The binder covered a mixed surface on a bacterial SnoaL-like domain-containing protein: a loop with neighbouring prolines and a glutamate, a helix rich in charged side chains, hydrophobic residues and an arginine on nearby strands, and the end of the chain.

Target sequence: MNTEQIAQRLVELCRQGEYEQAQVELYADDAVSIEPEGLPPEALGNVRGMDAIREKGRKFNEGIETMHGSSVSDPVVAGNWFSLSMRLDVTMKGRGRIDMSEICVYRVRDGKIVHEQFFYDVG

Starting antibody Fv: VH: QVQLVQSGAEVKKPGSSVKVSCKASGYTLTEFSRSWVRQAPGQGLEYLGYINFRTGNTNYNEKFKGRVTITADKSTSTAYMELSSLRSEDTAVYYCARILLGIFWPMVIDVWGQGTMVTVSS VL: DVVMTQSPLSLPVTLGQPASISCRSSQSLLYTDDDSVLNWFQQRPGQSPRRLIYKASNRLSGVPDRFSGSGSGTDFTLKISRVEAEDVGVYYCMQNLKEPLTFGQGTKLEIK

Predicted starting complex, target first:
Amino acid sequence: MNTEQIAQRLVELCRQGEYEQAQVELYADDAVSIEPEGLPPEALGNVRGMDAIREKGRKFNEGIETMHGSSVSDPVVAGNWFSLSMRLDVTMKGRGRIDMSEICVYRVRDGKIVHEQFFYDVG
Amino acid sequence: QVQLVQSGAEVKKPGSSVKVSCKASGYTLTEFSRSWVRQAPGQGLEYLGYINFRTGNTNYNEKFKGRVTITADKSTSTAYMELSSLRSEDTAVYYCARILLGIFWPMVIDVWGQGTMVTVSS
Amino acid sequence: DVVMTQSPLSLPVTLGQPASISCRSSQSLLYTDDDSVLNWFQQRPGQSPRRLIYKASNRLSGVPDRFSGSGSGTDFTLKISRVEAEDVGVYYCMQNLKEPLTFGQGTKLEIK
Repeated sequence: MNTEQIAQRLVELCRQGEYEQAQVELYADDAVSIEPEGLPPEALGNVRGMDAIREKGRKFNEGIETMHGSSVSDPVVAGNWFSLSMRLDVTMKGRGRIDMSEICVYRVRDGKIVHEQFFYDVG
Repeated sequence: QVQLVQSGAEVKKPGSSVKVSCKASGYTLTEFSRSWVRQAPGQGLEYLGYINFRTGNTNYNEKFKGRVTITADKSTSTAYMELSSLRSEDTAVYYCARILLGIFWPMVIDVWGQGTMVTVSS
Repeated sequence: DVVMTQSPLSLPVTLGQPASISCRSSQSLLYTDDDSVLNWFQQRPGQSPRRLIYKASNRLSGVPDRFSGSGSGTDFTLKISRVEAEDVGVYYCMQNLKEPLTFGQGTKLEIK
């Protein structure tokens, strides 16, 4: 699949809530996952490899009390890169209901995602 | 490196109000919120509340609800805390601190301002 | 509100000796499987508080190895293996799991 096809497939799977399937289907084993700079050490960190990416996802999901909804934009594609936005409406354990948005940026190499990077405000 | 710089010391009469400012300086790609904590002379730390810079929402310690107002000016990266109906018991150092209200972790207080002494006396 | 209770409130210690500070919460501070949302702060005389420990047992960068945190759920301990003169100050535990954020009363560490 080319970059456009990968981007469309990722959006399709995310809209269906199939985040694990998207990782199995679309990610290279050596993919890296990057969080915003300047976060506290408690925050999700930068990791390499799909085992670490799955563990990061597991830790995120463990904090969720209730998922109320999400939305995913159409992708924006340029060369071997694409981006999308996500919005989450979620109740986290020990906290109230949170509405958050992020921009997700991806790089494609050899028909697989090799880089994901997230941009969001913490406040 | 993020730094929080607070306005200078204040001397106030009982019944008046005080407004303390807290300006963030230093480069950051992420917007962050501000919280306020006070410390009376020889006493411990007491949480007042915060303002979420992203949403404008506030959360106040109920002990101070009705007397404390926390606001933000995002264009100058400055938070304000106003305490009304001052009493001598409100004499304290008022600290501003960065609060990180992320989804993926609990709330974090990590960067503190230098503190602002507010003295309430007749 | 989650009530944080420290013991002792005053802790005179001989230089080079260990120190131990207890913190108890009125509610469990477990957030996830193994993580308790409990911080320790140090406030040296005339200074702003400084964070030493996060998630009960993890040292912040630049915090000496002689500081260690332990405990889970409701009972927590800060230990200093060998007290130095620079350790004089007040130590606070703080929970940041539930609003409003709450601090222990503080433990004043002094050299006898």

H: and L: mark the antibody's heavy and light chains, residues without a prefix belong to the target, and numbering is sequential along each chain. All structures and outcomes here came from computational prediction, and none was confirmed by experiment.

At the start, CDR-H3 lay against the Pro40 loop, Arg95 and a hydrophobic patch around Phe60 and Met100. CDR-L1 met the helix at Arg58 and Glu62, while L:Arg51, L:Tyr54 and L:Lys55 gathered around Glu42. Each trial was built on the best design so far, the incumbent, and compared with it.

Trial 1 put tyrosine in place of H:Leu100 and lysine in place of L:Asp33, and came out ahead in the prediction. In CDR-H3, the tyrosine rested against Pro40 as the leucine had. In CDR-L1, the aspartate had formed a salt bridge with Arg58 but sat close to the similarly charged Glu62. Lysine removed that repulsion, met a like charge at Arg58 instead, and kept the backbone hydrogen bond to Glu62. Nearby, L:Asp35 gained a salt bridge with Lys59. Either a ring against proline or the rearranged charges could have helped, and both mutations were carried forward.

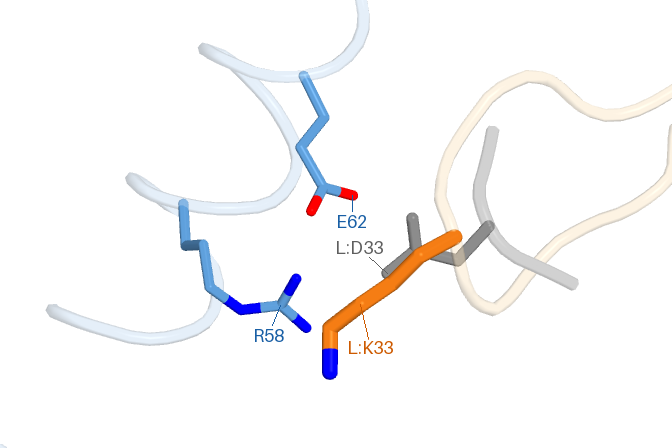
Lysine in place of L:Asp33 near Arg58 and Glu62, with the old side chain gray, the new one orange and the target's residues blue. In every panel, a dashed line is a polar contact in that particular model; the text goes by what most predictions agree on, which may be fewer bonds.

Trial 2, glutamate in place of L:Asp34, finished about level with the incumbent. The longer CDR-L1 side chain preserved the salt bridge to Arg58 and remained near Glu55, while also approaching Glu62. H:Ile103 picked up Tyr120. Either acid apparently faced a similar mix of attraction and repulsion, and the aspartate stayed.

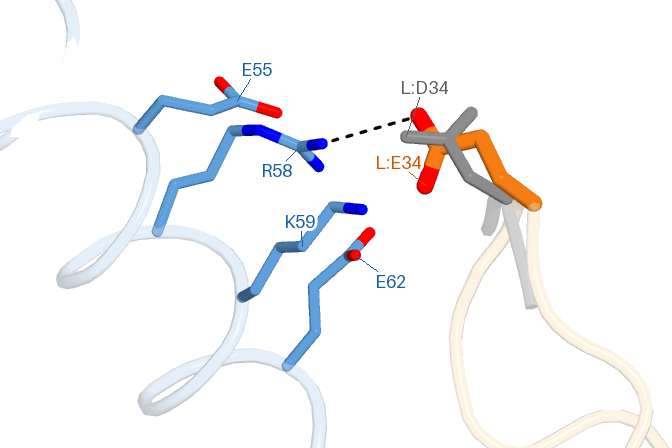
Glutamate in place of L:Asp34, with Glu55, Arg58, Lys59 and Glu62.

With valine in place of L:Leu60, trial 3 left the prediction essentially unchanged. This CDR-L2 leucine had only grazed Pro41, and the shorter valine made no lasting contact, suggesting that the position contributed little. H:Trp105 also lost touch with Leu39, Pro40 and Tyr120 at no evident cost. The valine was not kept.

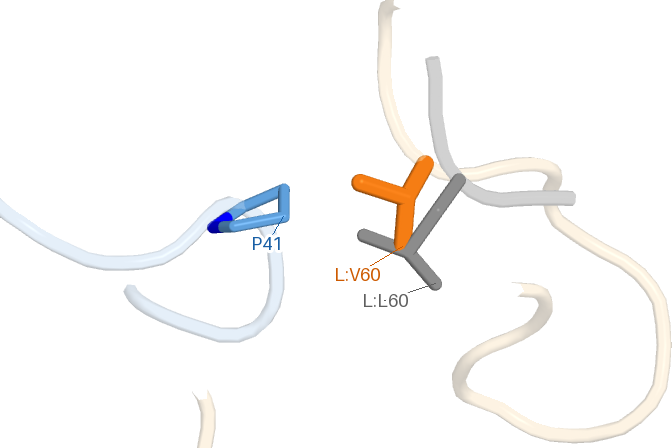
Valine in place of L:Leu60, shown with Pro41.

Trial 4 combined tryptophan in place of H:Arg54 with lysine in place of L:Thr32, and came out far behind in the prediction. The CDR-H2 arginine had formed a salt bridge with Asp121; tryptophan lay along Asp121, Val122 and Gly123 but could not pair with the charge. In CDR-L1, threonine had nestled against Lys59 and Glu62, whereas lysine only brushed Glu62. The binder shifted on the target, gaining some contacts while H:Phe104 lost Met100. The missing salt bridge and a new positive charge near Lys59 were both plausible causes, and this rejected pair could not separate them.

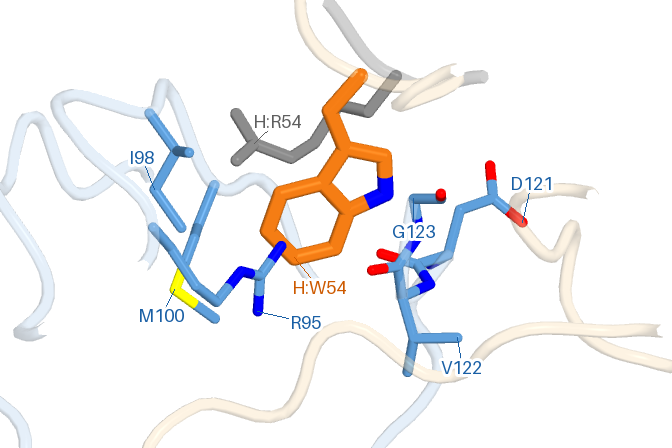
Tryptophan in place of H:Arg54, with Asp121, Val122 and Gly123 among the residues drawn and the old binder superimposed on the new pose.

In trial 5, leucine in place of H:Ile99 and serine in place of H:Gly102 produced a near tie. Both sat in CDR-H3, where leucine skimmed Gly123 just as isoleucine had, and serine retained the hydrogen bond to Arg95. That bond came from the backbone, so it did not depend on a particular side chain. H:Thr30 gained a hydrogen bond to the Glu37 backbone, and H:Trp105 slipped off part of the Pro40 loop. Neither mutation was adopted.

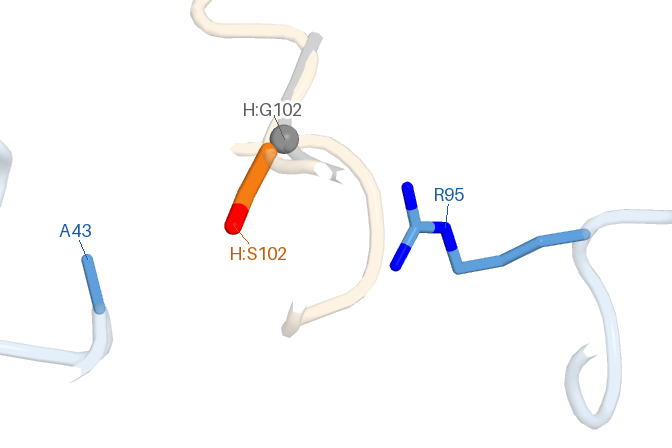
Serine in place of H:Gly102, with Ala43 and Arg95.

Phenylalanine in place of H:Tyr100, in trial 6, also came out about even. Both rings leaned on Pro40, a common pairing because an aromatic face fits well against proline. The hydroxyl seemed dispensable in this background, though tyrosine remained in the incumbent.

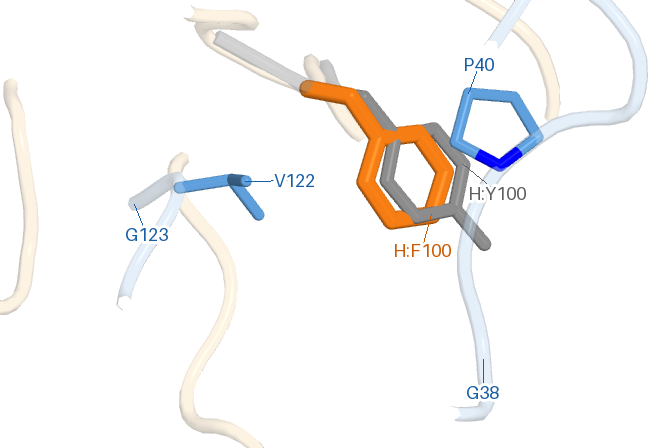
Phenylalanine in place of H:Tyr100, with Gly38, Pro40, Val122 and Gly123.

Trial 7 placed isoleucine in place of H:Leu101 and serine in place of H:Phe104, and the prediction hardly moved. Isoleucine preserved the contact and backbone pairing with Gly123, and added a contact and a backbone hydrogen bond with Arg95. Serine gave up the phenylalanine's reach to Phe60, Met100 and Tyr120, but stayed against Leu44 and hydrogen-bonded to its backbone. CDR-H1 also gained contacts, while H:Trp105 lost some. The gains may have offset the missing ring, or the ring may have mattered less than its contacts suggested. The incumbent stood.

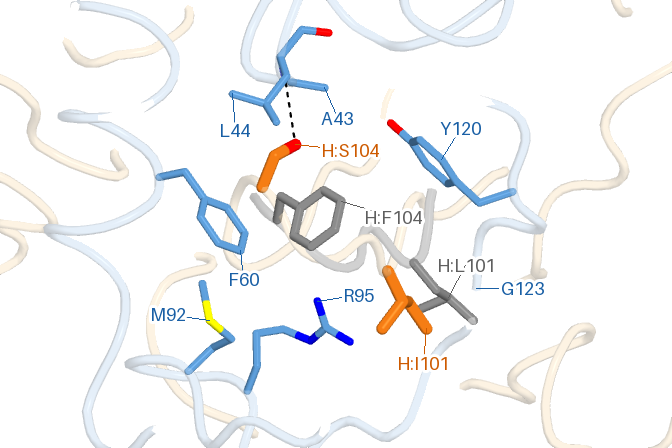
Serine in place of H:Phe104 and isoleucine in place of H:Leu101, with target residues including Leu44, Phe60, Arg95 and Gly123.

Trial 8, tryptophan in place of L:Asp34, came out behind in the prediction. The salt bridge to Arg58 disappeared, and the indole found no stable partner on the target. H:Tyr100 gained Leu39 and Ala43, while H:Trp105 again shed contacts. Since glutamate had been tolerated here, the likeliest reading was that an acid suited this charged helix better than a bulky neutral ring, even with Glu55 nearby. The mutation was dropped.

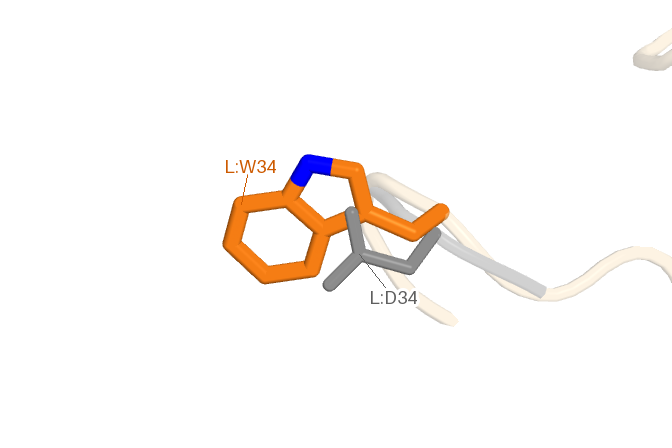
Tryptophan in place of L:Asp34, with the old binder superimposed on the new pose and no target residue near enough to draw.

Proline in place of H:Met107 brought trial 9 out ahead in the prediction. The CDR-H3 methionine had made only glancing contact with Arg95. Proline settled against it, and the adjacent H:Pro106 reached Gly94, although H:Phe104 lost Met100 and Tyr120 and H:Trp105 lost Leu39. Proline restricts the backbone, so it may have held the loop in a shape that suited this strand. This variant became the incumbent.

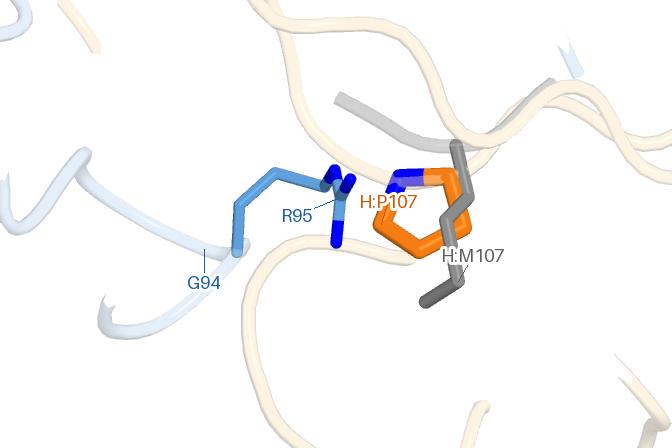
Proline in place of H:Met107, beside Gly94 and Arg95.

Trial 10 introduced leucine in place of H:Gly102 and came out ahead of that new incumbent in the prediction. Glycine had offered only its backbone hydrogen bond to Arg95. Leucine kept the bond and extended a side chain to Pro40, Ala43 and Val122, while H:Ser33 lost a hydrogen bond to the Gly123 backbone. Covering this nonpolar surface probably explained the gain, which would also fit the lack of benefit when the small, polar serine was tried in trial 5. The leucine was carried forward.

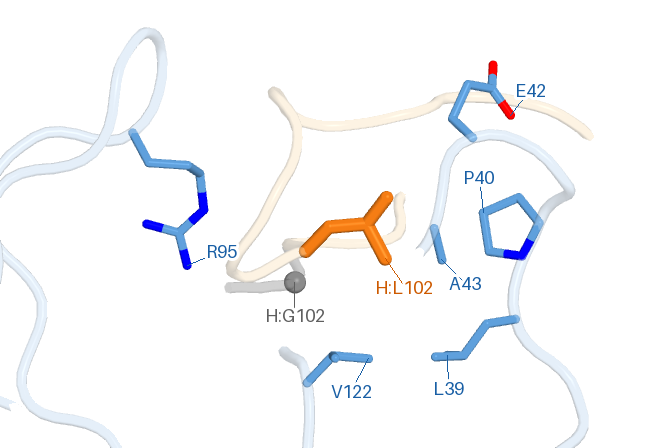
Leucine in place of H:Gly102, with target residues including Pro40, Ala43, Arg95 and Val122.

Leucine in place of L:Tyr54 made no appreciable difference in trial 11. This framework position lay against Pro41 and Glu42 with either residue, so an aliphatic side chain apparently covered the spot about as well as a ring. The tyrosine was retained.

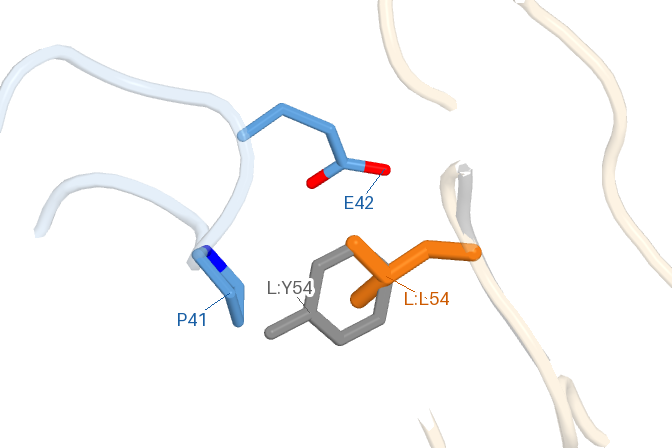
Leucine in place of L:Tyr54, next to Pro41 and Glu42.

Trial 12 tested phenylalanine in place of L:Tyr54 and likewise ended level, leaving the incumbent as it was. The contacts with Pro41 and Glu42 survived removal of the hydroxyl. Together with the leucine result, this suggested that nonpolar bulk was enough here.

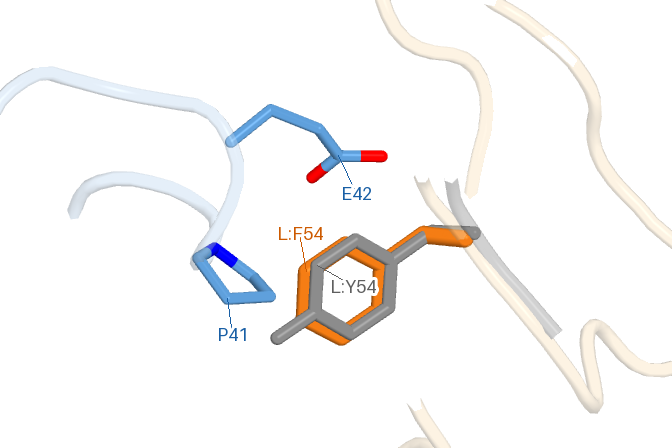
Phenylalanine in place of L:Tyr54, next to Pro41 and Glu42.

For trial 13, valine in place of H:Leu101, the prediction was again about even. Valine still touched Gly123 and kept the hydrogen bond between their backbones. A smaller hydrophobic residue seemed able to support the same arrangement, but it did not displace the leucine.

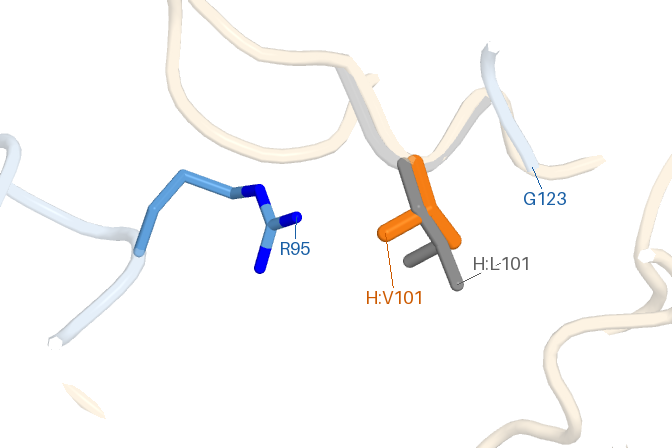
Valine in place of H:Leu101, with Arg95 and Gly123.

Trial 14 paired leucine in place of H:Tyr100 with glutamine in place of H:Leu101, and came out far behind in the prediction. In the incumbent, the tyrosine touched Leu39 and Pro40 and hydrogen-bonded to the Gly38 backbone; leucine, the starting residue, reached only Pro40. Glutamine preserved the interactions with Gly123, so its contacts revealed no penalty, although partly burying a polar amide can be costly. Losing the ring may have hurt, consistent with trial 1, but neither mutation was isolated. Both were discarded.

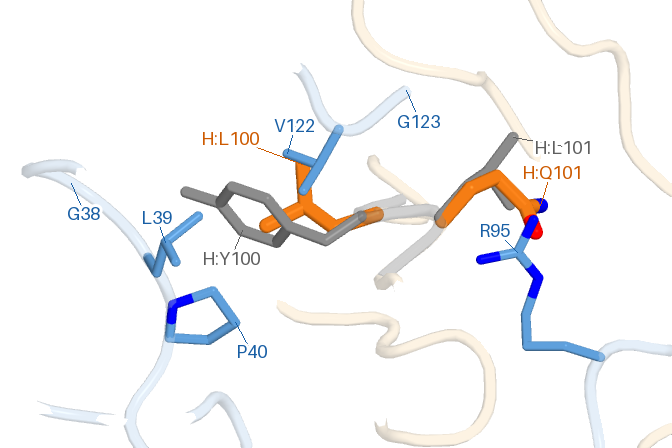
Glutamine in place of H:Leu101 and leucine in place of H:Tyr100, with target residues including Gly38, Leu39, Pro40 and Gly123.

Serine in place of H:Thr28 and lysine in place of L:Leu97 left trial 15 on a par with the incumbent. The CDR-H1 position had no consistent target contact before or after, and the CDR-L3 position merely grazed Gly94 in both forms. New contacts from H:Leu29 and H:Thr30 around Glu37 and Leu39 brought no net advantage, and neither mutation was kept.

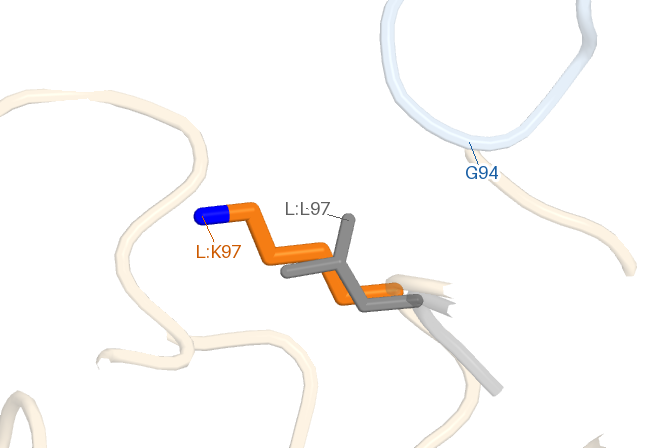
Lysine in place of L:Leu97, shown with Gly94.

Trial 16, glycine in place of L:Leu97, came out level as well. Even without a side chain, the position remained in faint contact with Gly94, as might be expected of a residue at the rim of the interface. The incumbent was unchanged.

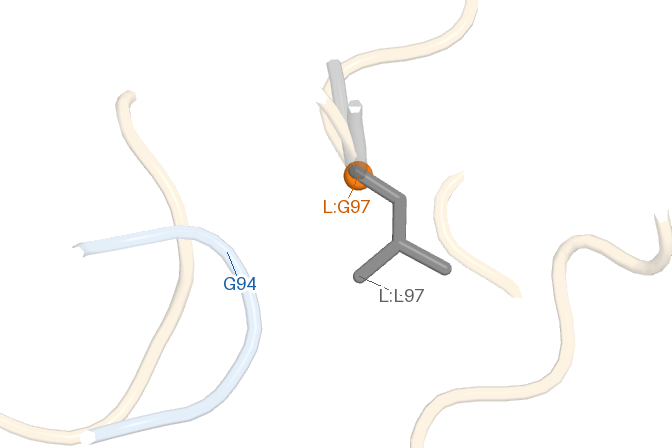
Glycine in place of L:Leu97, shown with Gly94.

With tyrosine in place of H:Leu101 and leucine in place of H:Phe104, trial 17 came out far behind in the prediction. Tyrosine kept the interactions with Gly123 and added a contact and a backbone hydrogen bond with Arg95. Leucine held on to Leu44 and Phe60 but fell short of Met100 and Tyr120. Elsewhere in CDR-H3, H:Ile103 lost Ile98, H:Pro106 lost Gly94 and H:Pro107 lost Arg95. Because serine at H:104 had been tolerated in trial 7, the missing phenylalanine was not an obvious sole cause. The bulky tyrosine may have pushed the loop off the strand, but those trials differed in both background and partner mutation. The pair was rejected.

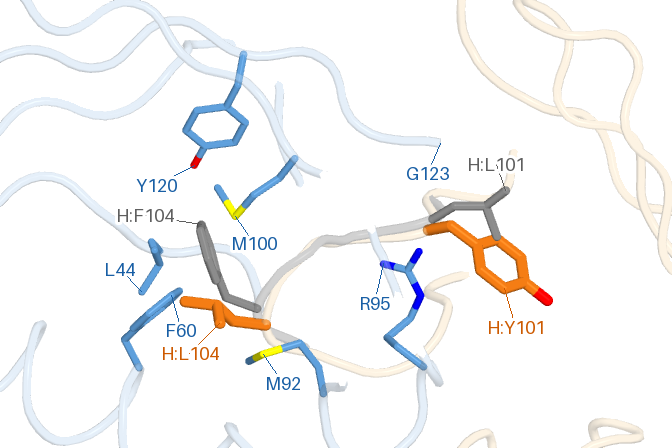
Leucine in place of H:Phe104 and tyrosine in place of H:Leu101, with target residues including Leu44, Phe60, Arg95, Met100 and Gly123.

The best design overall was the one from trial 10, which came out far ahead of the start in the prediction and had a confidently modelled interface. It carried tyrosine in place of H:Leu100, leucine in place of H:Gly102, proline in place of H:Met107 and lysine in place of L:Asp33.

Final sequence: VH: QVQLVQSGAEVKKPGSSVKVSCKASGYTLTEFSRSWVRQAPGQGLEYLGYINFRTGNTNYNEKFKGRVTITADKSTSTAYMELSSLRSEDTAVYYCARIYLLIFWPPVIDVWGQGTMVTVSS VL: DVVMTQSPLSLPVTLGQPASISCRSSQSLLYTKDDSVLNWFQQRPGQSPRRLIYKASNRLSGVPDRFSGSGSGTDFTLKISRVEAEDVGVYYCMQNLKEPLTFGQGTKLEIK

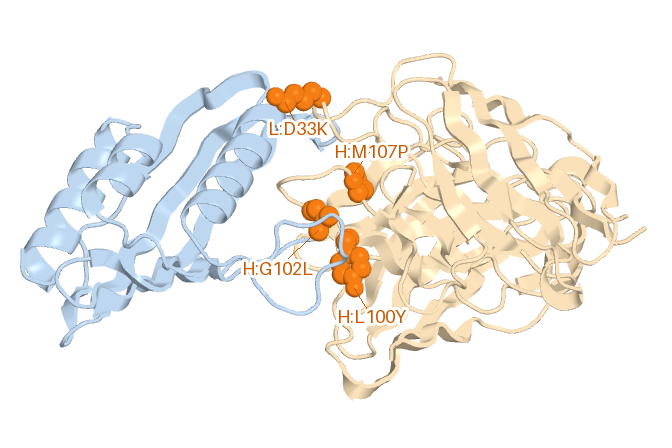
The whole final complex, with the target pale blue, the binder pale orange and the side chains that differ from the start as orange spheres.

Against this target, the predictions favored a largely hydrophobic CDR-H3 spanning the Pro40 loop, the Arg95 strand and the chain end. The clearest evidence, from single mutations, supported leucine at H:102 to cover Pro40, Ala43 and Val122, and proline at H:107 against Arg95. An aromatic ring at H:100 and an aliphatic residue at H:101 also appeared suitable, though the case against alternatives rested on paired mutations. H:Ile103 and H:Phe104 covered the hydrophobic patch, without the phenylalanine proving essential. Several H:Trp105 contacts vanished in better, level and worse variants alike, making them a poor guide.

Around that loop, the predictions favored an acid at L:34 near Arg58, and the best design combined it with lysine at L:33 and salt bridges from L:Asp35 to Lys59 and from L:Arg51 to Glu42. Positions L:54, L:60 and L:97 tolerated the replacements tried without benefiting. The changes to avoid, by the same predictions, were tryptophan at L:34 and three combinations: tryptophan at H:54 with lysine at L:32, leucine at H:100 with glutamine at H:101, and tyrosine at H:101 with leucine at H:104.